User: The target is an NAD(P)-binding domain-containing protein from Helicobacter pylori, possibly just one domain of it.

Target sequence: MEILQFIGYGNMAQAILEGAHEILSKRFILEVTGRNPEKIAPFLQEKNIQAQIVPYKDAIDIHQKFVFLLFKPYNLKDFNYQGQAKSVLSALAGVGFEALSNAINSLHYLKCMPNIASKFAL

Starting minibinder: MYRIRFEDDDDDEDFDIENVDITIEDEDGNVVQPALKSFSPDAKVIIYLGAIFQKVVEKKFGIDLDFELLPVDQ

Predicted structure:
Amino acid sequence: MEILQFIGYGNMAQAILEGAHEILSKRFILEVTGRNPEKIAPFLQEKNIQAQIVPYKDAIDIHQKFVFLLFKPYNLKDFNYQGQAKSVLSALAGVGFEALSNAINSLHYLKCMPNIASKFAL
Amino acid sequence: MYRIRFEDDDDDEDFDIENVDITIEDEDGNVVQPALKSFSPDAKVIIYLGAIFQKVVEKKFGIDLDFELLPVDQ
Repeated sequence: MEILQFIGYGNMAQAILEGAHEILSKRFILEVTGRNPEKIAPFLQEKNIQAQIVPYKDAIDIHQKFVFLLFKPYNLKDFNYQGQAKSVLSALAGVGFEALSNAINSLHYLKCMPNIASKFAL
Repeated sequence: MYRIRFEDDDDDEDFDIENVDITIEDEDGNVVQPALKSFSPDAKVIIYLGAIFQKVVEKKFGIDLDFELLPVDQ
């Protein structure tokens, strides 16, 4: 089974885990990491989500993993990793492919962004 | 670069990639032959994960997402 790594444990990470953990766990081992990932533990227990909380020391190990980048764009400068991801899904607002490929090493990159027609005008 | 759109039945209780219609467009807006067979296995997986991501975000937040895939044949 391959690893799906959530880098980030805020509202977006919790929404995806809550909505999709049953489907995702059929195919992936779920990891949650970040600067203080233990903060997601009560949420995982409450929702009965089988995900591993994986802290790191100097750099996040992304090697051979599928990665969701779910932290705020302003934290990108403090992001340190080691290895090469298989693929990355980025939800980082305002971070284009050039900046993304410079910030994290992966074989493939998928970006998502709100559809302008569905985004509120403000 | 490829633009990717996902279309799925909102009543799907057992979500899987086989029930999701995937449209892939090149930079000019031309529909690329939609078969996933030309993508690497790892690209197929992240596209599948994108479909799941879109479904949850649309359900939870009412936000529709656009997706772009960067080719890695460099």

Where does the binder sit?

Model: Its helix covers a hydrophobic patch including target Met12, Ile16, Phe28, Phe68 and Leu89, while its third strand pairs with target Tyr109 to Met113. All structures and outcomes here are computed predictions, untested by experiment. Each step mutates the best design so far and is compared with it.

User: What do V45I, I46E and L65A do?

Model: Val45 touches target Phe28 and Phe66, Ile46 target Leu89 and Leu110, and Leu65 target Cys112. The variant underperforms badly in silico, with no reliable placement. Burying a charge at 46 may be responsible.

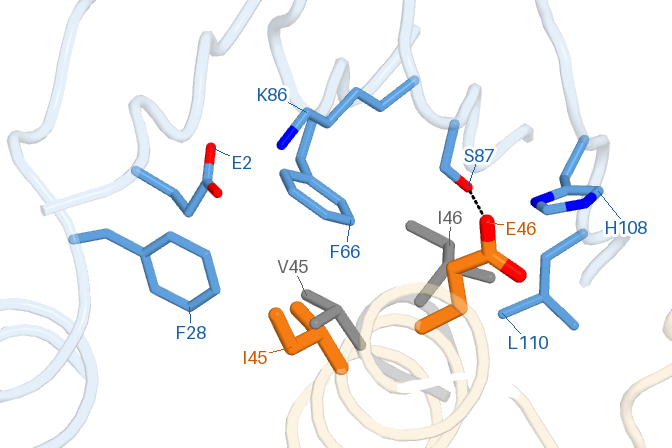
I46E and V45I near target Phe28, Phe66 and Leu110, with old side chains gray, new ones orange and target residues blue. In every panel, a dashed line is a polar contact in that particular model; the description keeps to bonds found in a majority of the models.

User: And V45L, I46L and L65Q?

Model: Starting from those same contacts, this set outperforms in silico and is kept. Leu45 and Gln65 retain their partners, while Leu46 trades target Val88 for His108 and Tyr109. Leucine may fit that strand better.

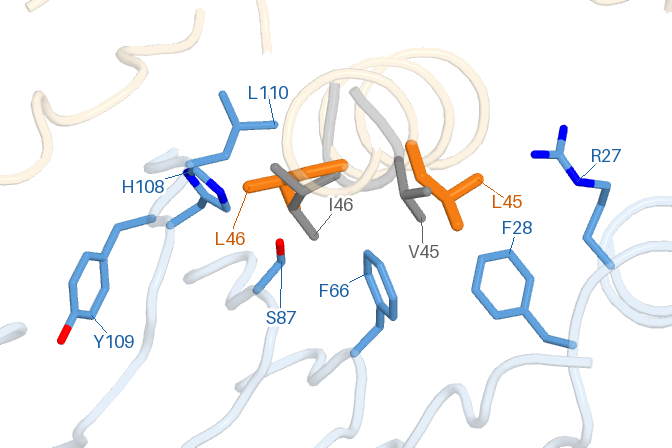
I46L and V45L beside target Phe28, His108 and Tyr109.

User: What about P34G and P71L?

Model: Neither proline steadily contacts the target. Performance is about level, so neither mutation stays. Leu71 reaches target His108, apparently to little effect.

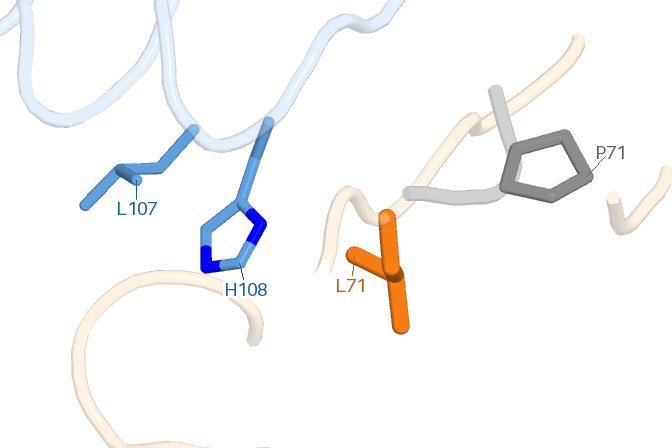
P71L near target Leu107 and His108.

User: R3E, Q65E and F67Y?

Model: Arg3 grazes target Ile116, Gln65 meets target Cys112, and Phe67 covers target Leu110 to Cys112. In silico, the set underperforms heavily. No dependable pose emerges, perhaps because the new hydroxyl and charges suit this surface poorly.

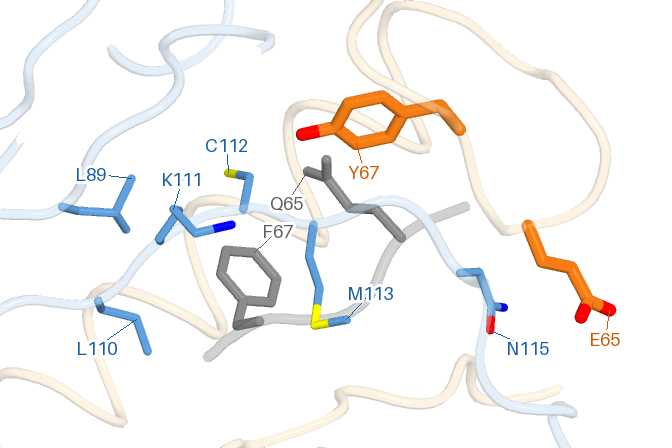
F67Y and Q65E, overlaid on the earlier pose, near target Leu110 and Cys112.

User: How about E7D, D64E and F67V?

Model: Glu7 has no steady partner, Asp64 brushes target Asn115, and Phe67 spans target Leu110 to Cys112. This step underperforms in silico. Glu64 gains a backbone hydrogen bond to target Asn115, but Val67 holds only target Leu110 and is probably too small.

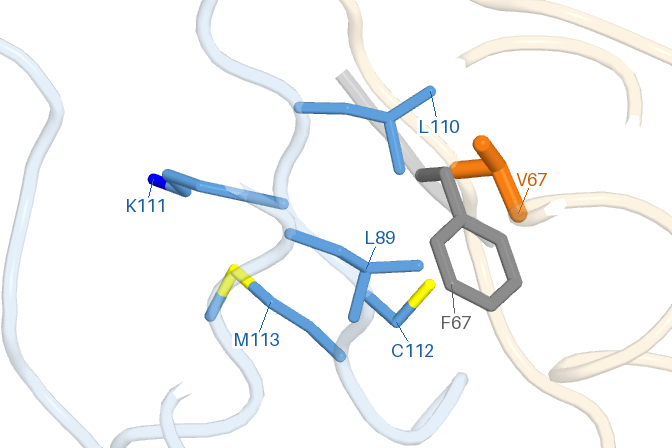
F67V against target Leu110, Lys111 and Cys112.

User: K60I with Q65M?

Model: Lys60 forms a salt bridge with target Glu18, and Gln65 touches target Cys112. The pair underperforms in silico. Ile60 meets target Ala15 and Met65 adds target Met113 and Pro114, which may not repay the lost bridge.

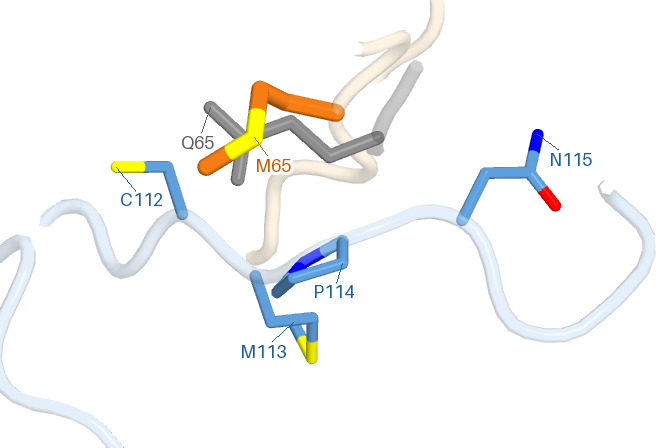
Q65M beside target Cys112, Met113 and Pro114.

User: What follows from S40Q, F53Y and D66F?

Model: Ser40 hydrogen-bonds to target His108, Phe53 sits in the hydrophobic patch, and Asp66 pairs with target Met113. The result underperforms by a wide margin in silico. Gln40 loses its hydrogen bond, Tyr53 loses target Phe68, Leu70 and Leu89, and Phe66 keeps the backbone pairing. Either loss could contribute.

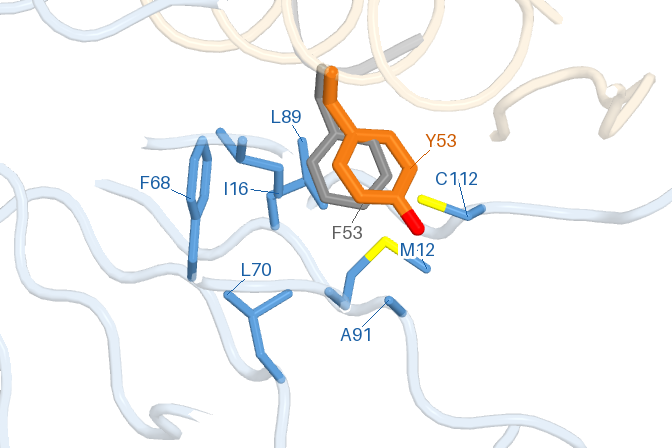
F53Y among target Met12, Ile16, Phe68 and Leu89.

User: F53L, F67S and L70F?

Model: Phe53 occupies the patch, Phe67 covers the target strand, and binder Leu70 pairs with target Tyr109. These severely underperform in silico. Leu53 reaches fewer residues, Ser67 only skims the strand, and Phe70 loses the backbone bond. Removing both central rings probably hollows out the interface.

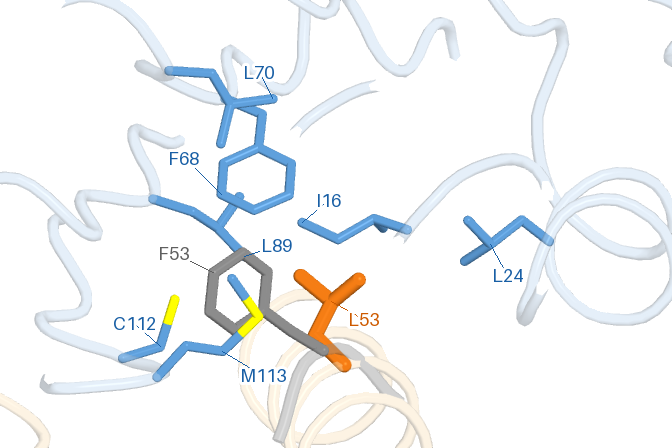
F53L near target Ile16, Phe68 and Met113.

User: And F53Y, V57A and P71L?

Model: Phe53 lies in the patch, Val57 touches target Met12, and Pro71 has no steady partner. The combination outperforms in silico and carries forward. Tyr53 swaps target Leu70 for Ala91, Ala57 nearly releases target Met12, and Leu71 meets target His108. Alanine, one helical turn away, may give tyrosine room it lacks beside valine, though no variant isolates this.

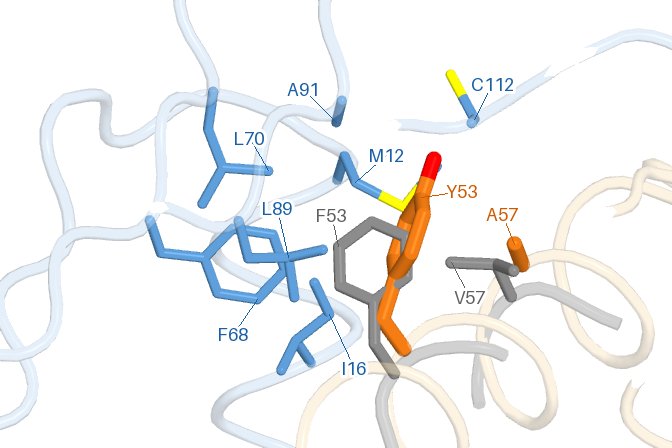
F53Y and V57A near target Met12, Leu89 and Ala91.

User: Y48H and I52V?

Model: Tyr48 rests on target Ile23, and Ile52 on target Leu24. The outcome is essentially unchanged, and neither is adopted. His48 grazes target Arg27 and Val52 keeps its partner, suggesting a tolerant edge.

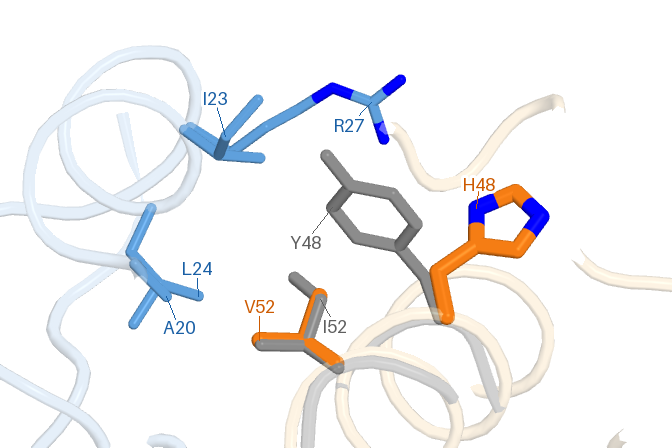
I52V and Y48H beside target Ile23, Leu24 and Arg27.

User: What about D42N, F61Y and L69I?

Model: Asp42 touches target Phe66 near the like-charged Glu2, Phe61 contacts target Asn11, Met12 and Ala15, and Leu69 meets target Leu110. In silico, this underperforms. Asn42 removes the repulsion and Ile69 keeps its contact, but Tyr61 retains only target Met12, plausibly the greater cost.

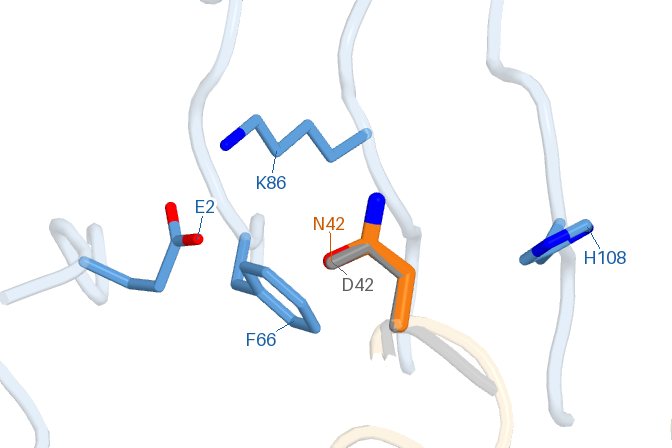
D42N near target Glu2 and Phe66.

User: Y53H with D66G?

Model: Tyr53 spans the patch, and Asp66 engages target Met113, Asn115 and Ile116. The variant underperforms sharply in silico. His53 touches only target Leu89, and Gly66 keeps just its backbone bond. The smaller, more polar ring likely underfills the patch.

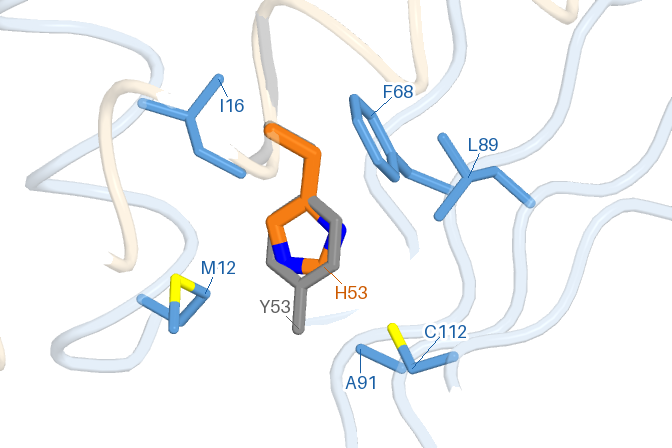
Y53H among target Met12, Phe68 and Leu89.

User: D14E, V56K and F67L?

Model: Asp14 lacks steady contacts, Val56 touches target Ala15 and Ile16, and Phe67 covers target Leu110 to Cys112. Together the mutations greatly underperform in silico. Lys56 shifts to target Gly19 and Ala20, and Leu67 loses target Lys111. A long, charged side chain probably fits valine's nonpolar spot poorly.

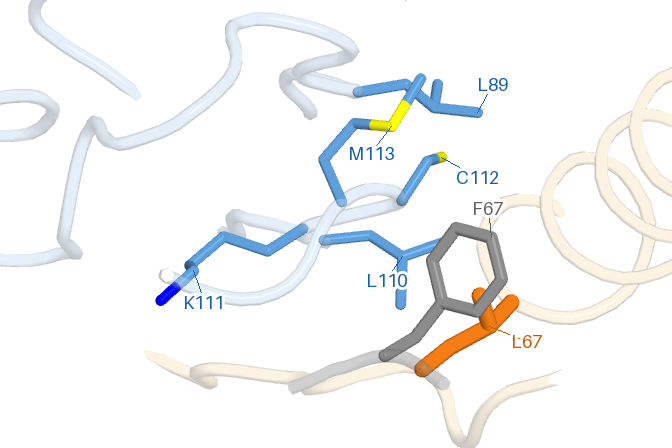
F67L against target Leu110, Lys111 and Cys112.

User: How do L49F, E68K and L70T fare?

Model: Leu49 contacts target Leu4, Phe28 and Phe66, Glu68 salt-bridges target Lys111, and binder Leu70 lies against target Phe97 and Tyr109. The trio underperforms in silico. Phe49 reaches more residues, but Lys68 forfeits the bridge and Thr70 the packing against target Tyr109, which may outweigh that gain.

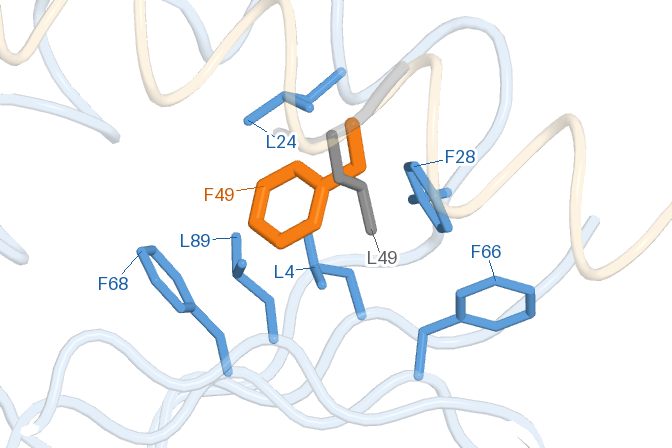
L49F among target Leu4, Leu24 and Phe28.

User: F15L and L45I?

Model: Phe15 brushes target Ile23, while Leu45 contacts target Glu2, Arg27, Phe28 and Phe66. This roughly ties the best design so far, which stays. Leu15 finds target Gly19 and Ala20, while Ile45 keeps only the phenylalanines, possibly an even trade.

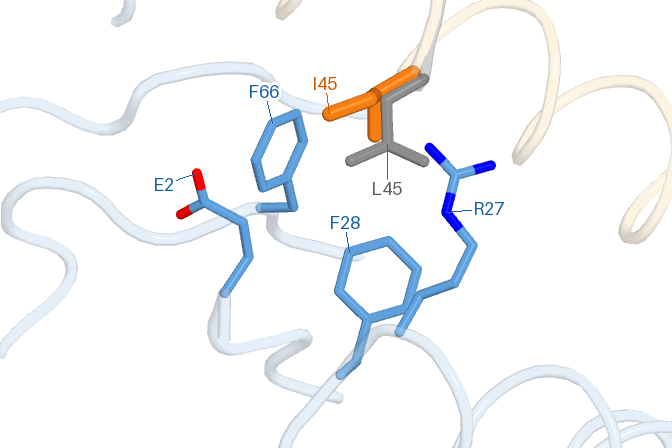
L45I beside target Arg27, Phe28 and Phe66.

User: E13S, D66G and L71Y?

Model: Glu13 has no steady partner, Asp66 engages target Met113, Asn115 and Ile116, and Leu71 touches target His108. Here the design underperforms in silico. Tyr71 keeps its partner, while Gly66 makes only backbone bonds, suggesting that the aspartate side chain matters.

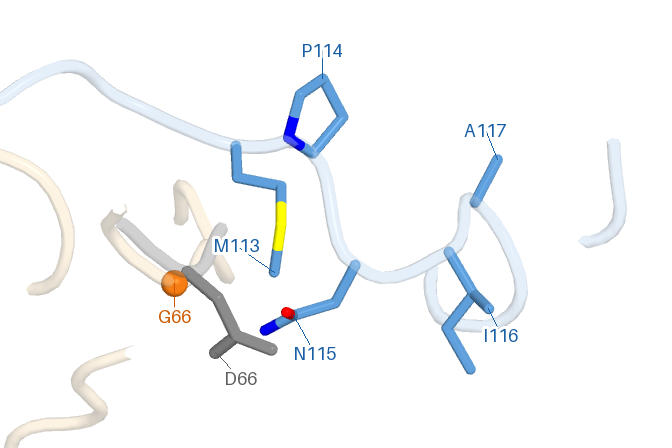
D66G near target Met113, Asn115 and Ile116.

User: And S40F with Y53F?

Model: Ser40 now only grazes target His108, and Tyr53 fills the patch. In silico, the pair underperforms drastically. Phe40 leans on target His108 and Phe53 adds target Cys112, though binder Asp66 loses its bond to target Ile116. The contacts don't readily explain so large a drop.

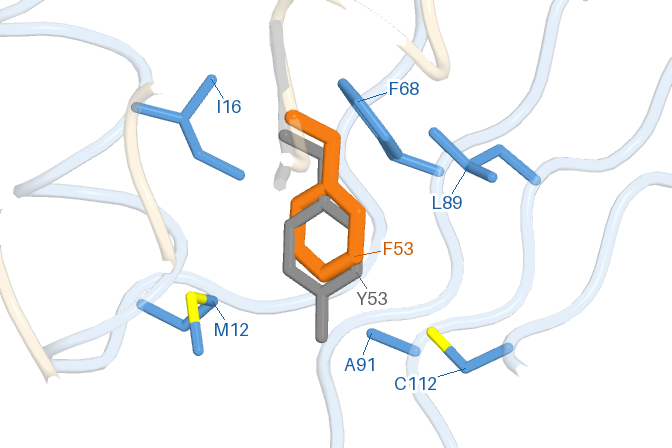
Y53F among target Ile16, Ala91 and Cys112.

User: What about Y48I and K60R?

Model: Tyr48 rests on target Ile23, and Lys60 now just brushes target Ala15. This step outperforms in silico and is kept. Ile48 only skims target Arg27, while Arg60 restores the salt bridge to target Glu18. Arginine's reach may help, though its effect isn't isolated.

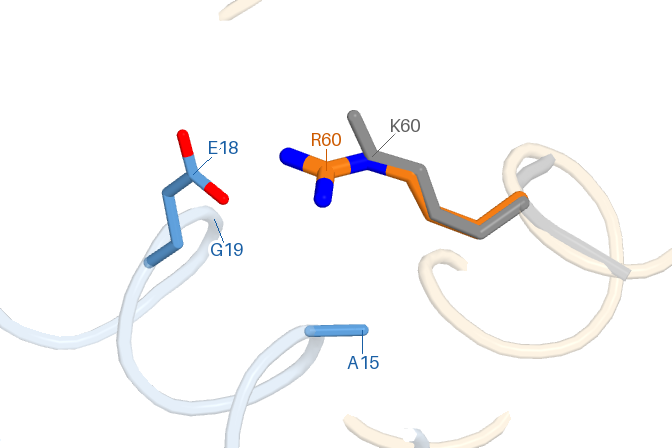
K60R near target Ala15 and Glu18.

User: Which design is best overall?

Model: The one carrying V45L, I46L, Y48I, F53Y, V57A, K60R, L65Q and P71L. It far outperforms the start in silico, with a confidently predicted interface.

Final sequence: MYRIRFEDDDDDEDFDIENVDITIEDEDGNVVQPALKSFSPDAKLLIILGAIYQKVAEKRFGIDQDFELLLVDQ

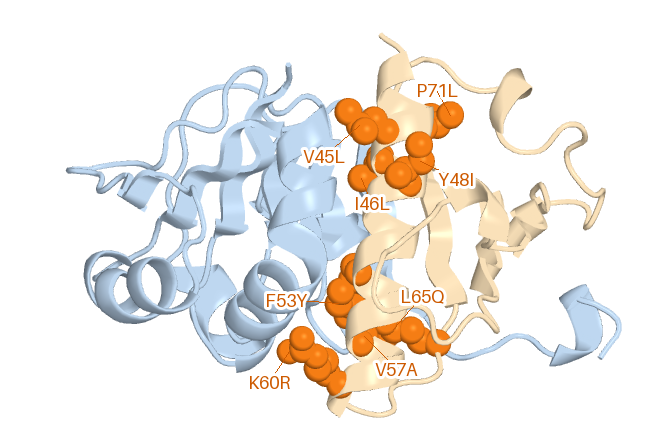
The whole final complex, with the target pale blue, the binder pale orange and side chains that differ from the start as orange spheres.

User: What does this target want from a binder?

Model: Because mutations come in groups, preferences at single positions are inferences. Along the binder's helix, the predictions favor leucines at 45, 46 and 49, valine at 56 and phenylalanine at 61 against the hydrophobic surface. They favor a large aromatic ring at 53, with tyrosine doing well alongside alanine at 57, and a positive side chain at 60 that reaches target Glu18.

Along the binder's strand, they favor intact backbone pairing, with Asp66 beside target Asn115 and Ile116, Phe67 over target Leu110 to Cys112, Glu68 facing target Lys111, and Leu70 against target Phe97 and Tyr109.

They disfavor charges at binder positions 46 and 56, smaller side chains at 53, and bulky replacements for Ser40. Every variant replacing binder Asp66 or Phe67 underperforms in silico, so the predictions favor keeping both.